A binder at this site has to cover aromatic and aliphatic side chains while accommodating the charged groups and exposed backbone that lie among them. The target is a Sphingobacterium glycosyltransferase involved in cell wall biosynthesis, and the binder is a nanobody. All structures and outcomes here are model predictions, untested by experiment.

Target sequence: MSMKLSIITVNLNDKKGLDATITSVINQTFQQFEYIVVDGLSNDGSLSLLESCSRINNWISEKDKGVYDAMNKGINMASGEYLLFLNSGDFLNTEHTLKNIVPHLLNTDIIYGDLIFDDQKHPHVYRYPDKLTVEFLFEASLGHPATFIRRDLFKQVGNYDTNYKIISDWVFFLRCILKECATTKHIDQIISVFDTNGMSSDPNNSNKITNERFHFLSNEFPLFYEEHLTHKANKQALTRIKSSKGFRLLKKLGVKKFQ

Starting nanobody: EVQLLESGGGEVQPGGSLRLSCAASGFTFDFYNDSWYRQAPGKQREWVSVINFTGETYYAESVKGRFTISRDNAKNTLYLQMSSLRAEDTAVYYCVRVVPSFEFGPGGFRAYWGQGTLVTVKP

Predicted complex (target, then binder):
Amino acid sequence: MSMKLSIITVNLNDKKGLDATITSVINQTFQQFEYIVVDGLSNDGSLSLLESCSRINNWISEKDKGVYDAMNKGINMASGEYLLFLNSGDFLNTEHTLKNIVPHLLNTDIIYGDLIFDDQKHPHVYRYPDKLTVEFLFEASLGHPATFIRRDLFKQVGNYDTNYKIISDWVFFLRCILKECATTKHIDQIISVFDTNGMSSDPNNSNKITNERFHFLSNEFPLFYEEHLTHKANKQALTRIKSSKGFRLLKKLGVKKFQ
Amino acid sequence: EVQLLESGGGEVQPGGSLRLSCAASGFTFDFYNDSWYRQAPGKQREWVSVINFTGETYYAESVKGRFTISRDNAKNTLYLQMSSLRAEDTAVYYCVRVVPSFEFGPGGFRAYWGQGTLVTVKP
């Protein structure tokens, strides 16, 4: 019998986050899924959690070359029709999350829900759009821990590109949706709580992100990227104009061109 | 510089209505979600409602059917129309704008908060 869903957790030296992630998975009221954990040879006690959790269908611990290398190992171990990546620190929203979403996992390549992100001060709900546009895809991303990916897309597009160290999931989504015309569907459900603490505050990471993003968009979507930048600049100019005192005065006076 | 300013709070009798406003300025990215949160005295903040950038709305069960979130994009202003108010609706109400941000990699977010406006429903 083919499995509908595989959940893949990647961990490196985040025992606390791993425990939270595993707990949310094992507490689901729906349990008909494959659970895979790829550990990057942690030395913080994470292995004890993996060894003691019989619910995990398969796990490995070995050195990896970054988070996407680990995710690719998980893809190769998975047999589910749909994959969900739920990395250490991220967790499923409620015990009923999978029960409510699994009936929707059919006939569509990329099925995405919504998420909560926690900036260590307050949880914040983010609801994704029903229709994805080039503008949205260039400036934002689907919530990776809230997105169910048909496993066959990795055959069609390739696994995560490890030449991108930080943005490879976003790169994968753009290749699938914009180049391969993958079908998408939004489900109006909060899937996961996203851990915003996984990144260093190192300024070098911010530069690396900017460089990777520029490299990808310039090389693979050069004409669309140029059009996007022009559109963005025009929107910014219009925003400045509309917030000026002169514009607001003419709008208050009812001048049609300023409405 | 981005800013969110709430207004419209005040005192109201049970069963009454209030309309809260939140004026947004300085934002240039369109793919944000706008929410209302509230915090009653001595309690944790709780989510009340969200409107996404395409205008779809969602509500907490405790306010569904009584509160309506809306946004006027021309005025860059978020609203919360509250009706059939009850004593348990007494709280400081905050508007929040969540914007996707690559600051922490793709799929990351930044939240911007207003200062809050007090709503008191008299017993």
């Amino acid at each position: 019998m083919s499995m509908k869903l595989s959940i893949i957790t990647v961990n490196l030296n985040d025992k606390k986050g791993l425990d939270a992630t595993i707990t949310s998975v094992i507490n689901q009221t729906f349990q008909q899924f494959e659970y895979i954990v790829v550990d990057g040879l942690s030395n913080d006690g994470s292995l004890s959690l993996l060894e003691s959790c019989s619910r995990i269908n398969n796990w490995i611990s070995e050195k990896d070359k970054g988070v996407y290398d680990a995710m690719n190992k998980g893809i190769n171990m998975a047999s589910g029709e749909y994959l969900l990546f739920l990395n250490s620190g991220d967790f499923l929203n409620t015990e009923h999350t999978l029960k409510n979403i699994v009936p929707h996992l059919l006939n569509t390549d990329i099925i995405y829900g919504d998420l909560i992100f926690d900036d260590q001060k307050h949880p914040h709900v983010y609801r994704y759009p029903d229709k994805l546009t080039v503008e949205f895809l260039f400036e934002a991303s689907l919530g990776h821990p809230a997105t169910f990916i048909r496993r066959d897309l990795f055959k069609q597009v390739g696994n995560y590109d490890t030449n991108y160290k930080i943005i490879s999931d976003w790169v994968f989504f753009l290749r699938c949706i914009l180049k391969e015309c993958a079908t998408t569907k939004h489900i109006d459900q909060i899937i996961s709580v996203f851990d915003t603490n996984g990144m260093s505050s190192d300024p070098n990471n911010s530069n690396k992100i900017t460089n990777e993003r520029f490299h990808f968009l310039s090389n693979e979507f050069p004409l669309f990227y140029e059009e996007h930048l022009t559109h963005k600049a025009n929107k910014q100019a219009l925003t400045r104009i509309k917030s000026s005192k002169g514009f607001r005065l003419l709008k208050k006076l009812g001048v049609k061109k300023f409405q | 510089e981005v800013q969110l300013l709430e207004s419209g709070g005040g005192e109201v009798q049970p069963g009454g209505s209030l309309r809260l406003s939140c004026a947004a300025s300085g934002f240039t990215f369109d793919f944000y979600n706008d929410s209302w949160y509230r915090q009653a005295p001595g309690k944790q903040r709780e989510w009340v409602s969200v409107i996404n950038f395409t205008g779809e709305t969602y509500y907490a069960e405790s306010v569904k059917g009584r509160f309506t979130i809306s946004r006027d994009n021309a005025k860059n202003t978020l609203y919360l129309q509250m009706s059939s108010l009850r004593a348990e609706d007494t709280a400081v109400y905050y508007c929040v704008r969540v914007v996707p941000s690559f600051e922490f990699g793709p799929g990351g977010f930044r939240a911007y908060w207003g200062q809050g406006t007090l709503v008191t429903v008299k017993p």

Residues are numbered sequentially along each chain, not by an antibody scheme. Each mutant is made from, and compared with, the best design so far, called the incumbent.

What does F109V do in CDR3, where the phenylalanine rests against target L115, F117 and Y126? Predicted binding is about the same, and the starting design remains the incumbent. Valine still reaches F117 and Y126, which suggests that the lost L115 contact is dispensable.

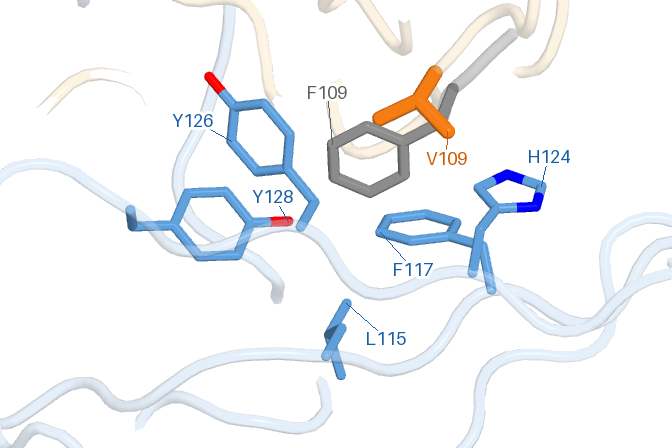
F109V is shown with the old side chain gray, the new one orange, and target residues including L115, F117 and Y126 blue. Dashes in these pictures mark polar contacts in a single prediction; the text counts only contacts that most of the models share.

How does F102V fare, replacing a CDR3 ring that touches target E139, A140, W170, I209 and R213? This mutant is predicted to bind worse. Valine gives up E139 and I209, while binder F104 loses target M199 and binder P106 loses target I167 and W170. The cost may come from how the whole loop settles, beyond side-chain size alone.

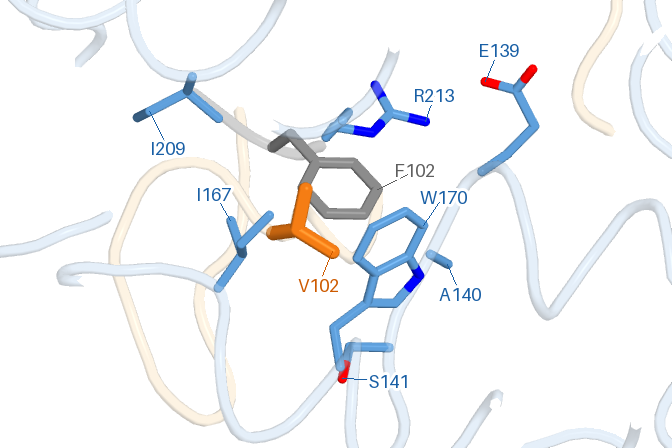
F102V is shown among target E139, A140, W170, I209 and R213.

What if F109R puts arginine where the ring meets target L115, F117 and Y126? The mutation is predicted to impair binding. Arginine keeps F117 and Y126 and hydrogen-bonds to target Y128. It loses L115, but so does valine without penalty, so the likelier cost is placing a charge on a hydrophobic patch.

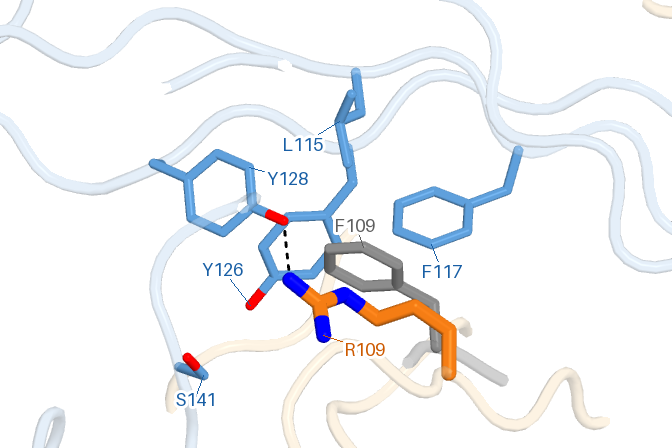
F109R appears beside target L115, F117, Y126 and Y128.

Does F29Y matter, adding a hydroxyl to a CDR1 ring that lies against target E139 and A140? The mutant is predicted to bind better and becomes the incumbent. Tyrosine makes no stable target contact; meanwhile binder F31 gains target E139 and binder F104 loses target M199. These contacts do not clearly explain the gain.

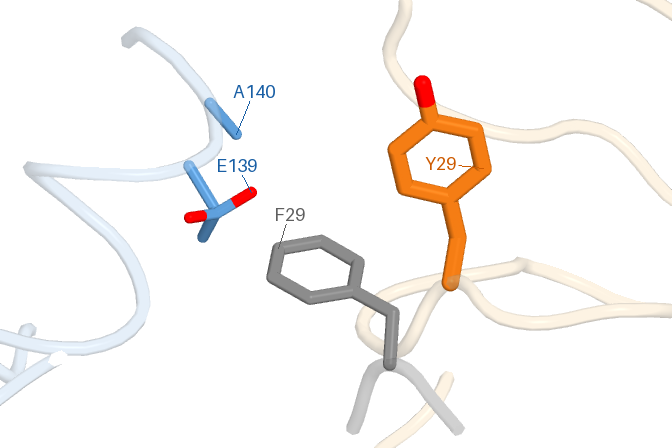
F29Y is drawn with target E139 and A140.

What comes of V50N in CDR2, where valine only grazes target V125 and R127? Binding is predicted to hold level, and valine stays. Asparagine hydrogen-bonds to R127, perhaps earning no more than it costs to strip water from the two polar groups.

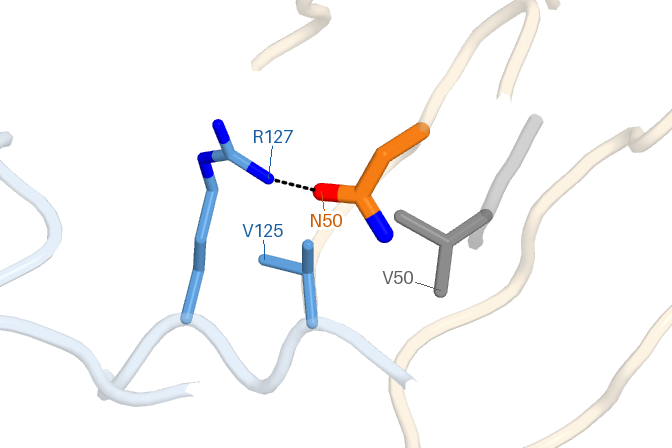
V50N is shown near target V125 and R127.

How does CDR3 take P106T, at a proline touching target I166, I167 and W170? Little changes in predicted binding, so the incumbent stands. Threonine loses I166 but hydrogen-bonds to target D169, and binder F104 regains target M199, plausibly an even trade.

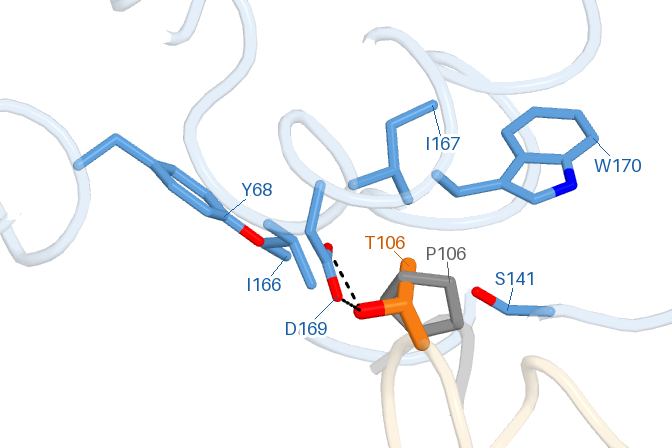
P106T appears with target I166, I167, D169 and W170.

What happens with V98P, early in CDR3, where valine leans on target H124? This mutant is predicted to bind far worse. Proline touches both H124 and target Y126, but binder F31, F53 and F109 lose target E139, F136 and L115, respectively. Proline restricts the backbone and lacks an amide hydrogen, so it may distort the base of the loop and shift the wider interface.

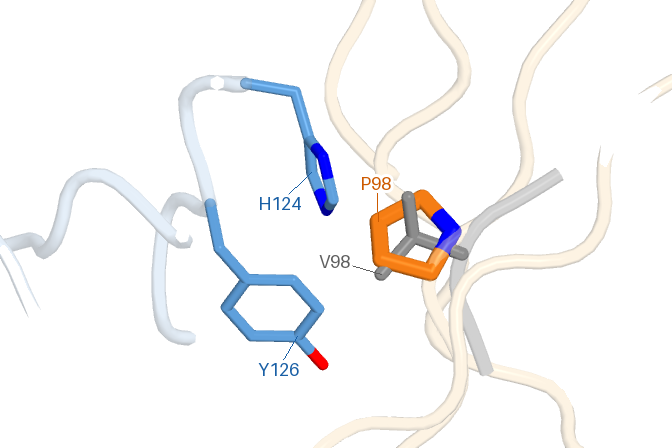
V98P is drawn beside target H124 and Y126.

What does F102I do at the ring that contacts target E139, A140, W170, I209 and R213? It is predicted to improve binding and joins F29Y in the incumbent. Isoleucine sits against target I167, W170 and R213, and its backbone hydrogen-bonds to that of E139. Nearby, binder P106 exchanges target I167 and W170 for M199. The gain may reflect a reseated loop that allows the backbone bond.

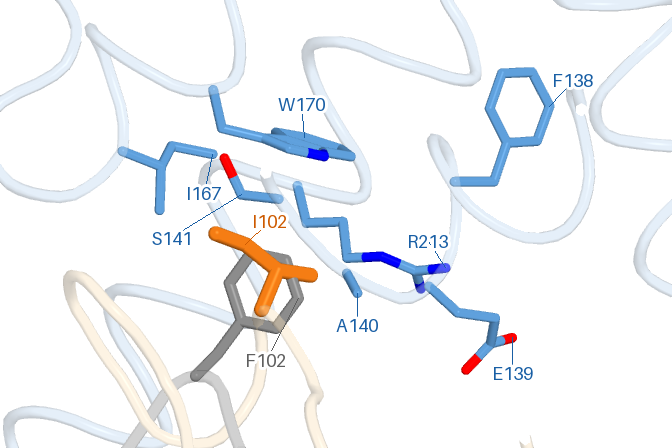
F102I is shown among target E139, I167, W170 and R213.

How does the charge reversal E56K play out in CDR2, where glutamate lies close to target D130? Binding is predicted to improve, and the mutation is carried forward. Lysine forms salt bridges with target D130 and D188, probably turning repulsion into attraction. Hydrogen bonds also appear from binder N52 to the target Y128 backbone and from binder W113 to target H124.

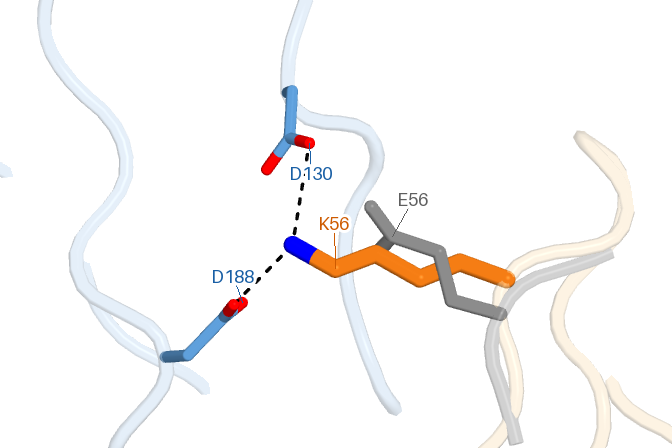
E56K appears with target D130 and D188.

What follows from Y58F, at a CDR2 tyrosine that touches target R127 and D188 and hydrogen-bonds to the latter? The mutant is predicted to bind about as well, and tyrosine is retained. Phenylalanine keeps both packing contacts without the bond, suggesting that the hydroxyl adds little.

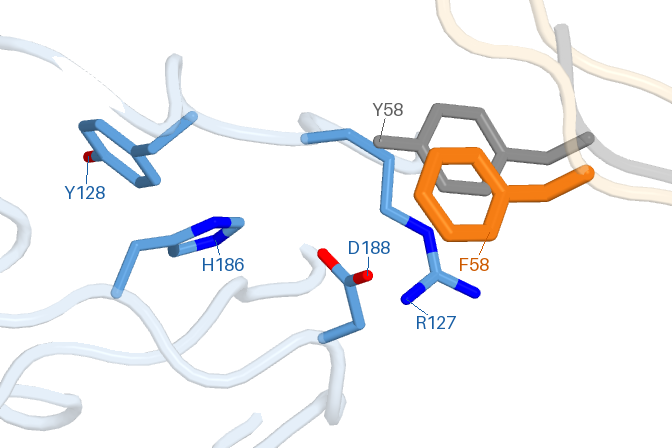
Y58F is drawn near target R127 and D188.

Does S101R make a difference in CDR3, where serine just brushes target E139? Predicted binding hardly moves, and the incumbent is unchanged. Arginine forms a salt bridge with E139 but also approaches the positive target K232, and binder N52 loses its bond to the target Y128 backbone. These effects may cancel.

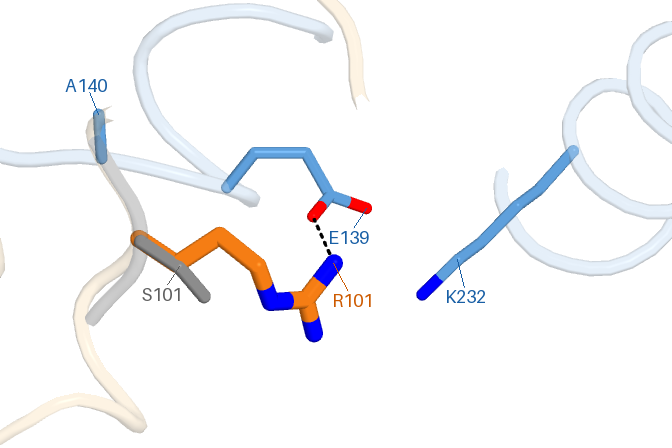
S101R is shown with target E139, A140 and K232.

And S101Y, which puts a ring at that same marginal contact with target E139? This mutation is also predicted to be neutral, so serine stays. Tyrosine lies against E139, while binder I102 loses target R213 and binder F109 loses target F194. The added packing seems to be offset elsewhere.

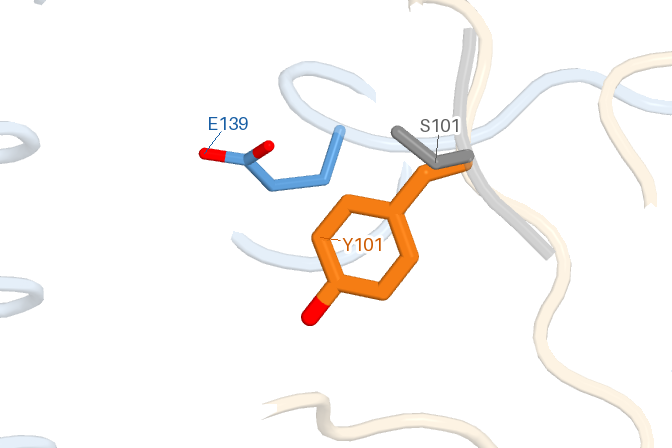
S101Y appears beside target E139.

What is the effect of N33L in CDR1, where asparagine touches target Y126 and R127 and hydrogen-bonds to the R127 backbone? It is predicted to impair binding severely. Leucine keeps only Y126. Binder N52 also loses target R127, and framework residues Y37 and W47 lose target V125, with Y37 picking up target H122 and H124. Leucine resembles asparagine in size, but its side chain cannot hydrogen-bond, so the nanobody probably loses an anchor that aligns it along this stretch of backbone.

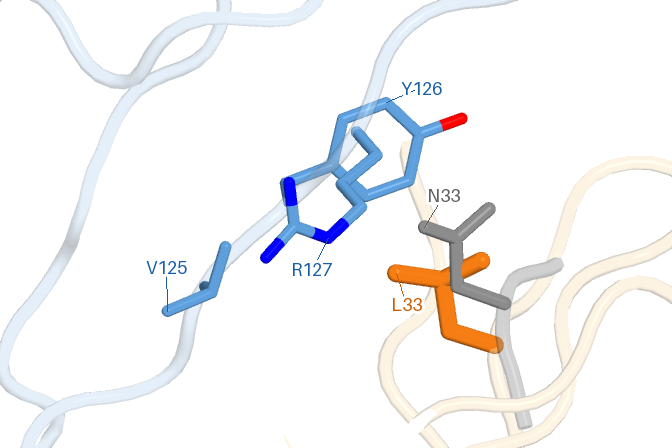
N33L is drawn with target V125, Y126 and R127.

Where does P106M lead, now that this CDR3 proline rests only on target I166? Binding is predicted to stay much the same, and proline is kept. Methionine instead touches target M199, with a backbone hydrogen bond to target S200. As with threonine, the position appears able to swap partners at little cost.

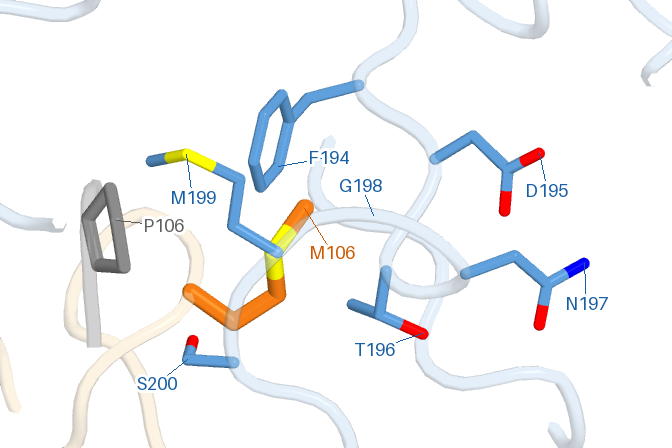
P106M is shown near target M199 and S200.

What about I102V, trimming a CDR3 residue that contacts target E139, I167, W170 and R213 and shares a backbone bond with E139? The mutant is predicted to bind comparably, and isoleucine remains. Valine loses the packing against E139 but keeps the other contacts and the backbone bond. That bond is absent in the earlier F102V mutant, made before F29Y and E56K, so valine's effect seems to depend on its background and on how the loop sits.

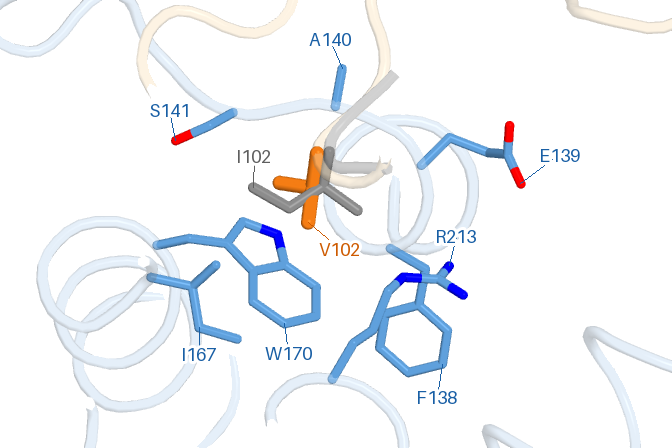
I102V appears among target E139, I167, W170 and R213.

The best design of the series is F29Y/E56K/F102I. It is predicted to bind far better than the start, and its interface is modelled with confidence.

Final nanobody: EVQLLESGGGEVQPGGSLRLSCAASGFTYDFYNDSWYRQAPGKQREWVSVINFTGKTYYAESVKGRFTISRDNAKNTLYLQMSSLRAEDTAVYYCVRVVPSIEFGPGGFRAYWGQGTLVTVKP

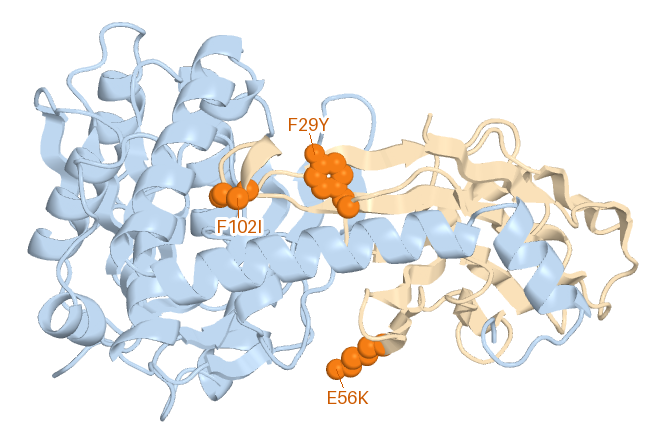
The final complex is shown with the target pale blue, the nanobody pale orange and the side chains that differ from the start as orange spheres.

The predictions favor a binder that meets this target's exposed backbone with hydrogen bonds and its acidic patch with positive charge. That means asparagine at binder position 33, bonded to the target R127 backbone, and lysine at 56, facing target D130 and D188. At 102 they favor isoleucine, or valine in the final background, seated against target I167, W170 and R213 with a backbone bond to E139. Position 109 suits a hydrophobic residue, phenylalanine or valine, against target F117 and Y126, and 98 suits valine beside target H124. Tyrosine is preferred to phenylalanine at 29, for reasons that remain unclear.

The substitutions tried at binder positions 50, 58, 101 and 106 leave predicted binding about level, even when they add a hydrogen bond or salt bridge. The models disfavor glutamate at 56 and arginine at 109, and most strongly proline at 98 and leucine at 33.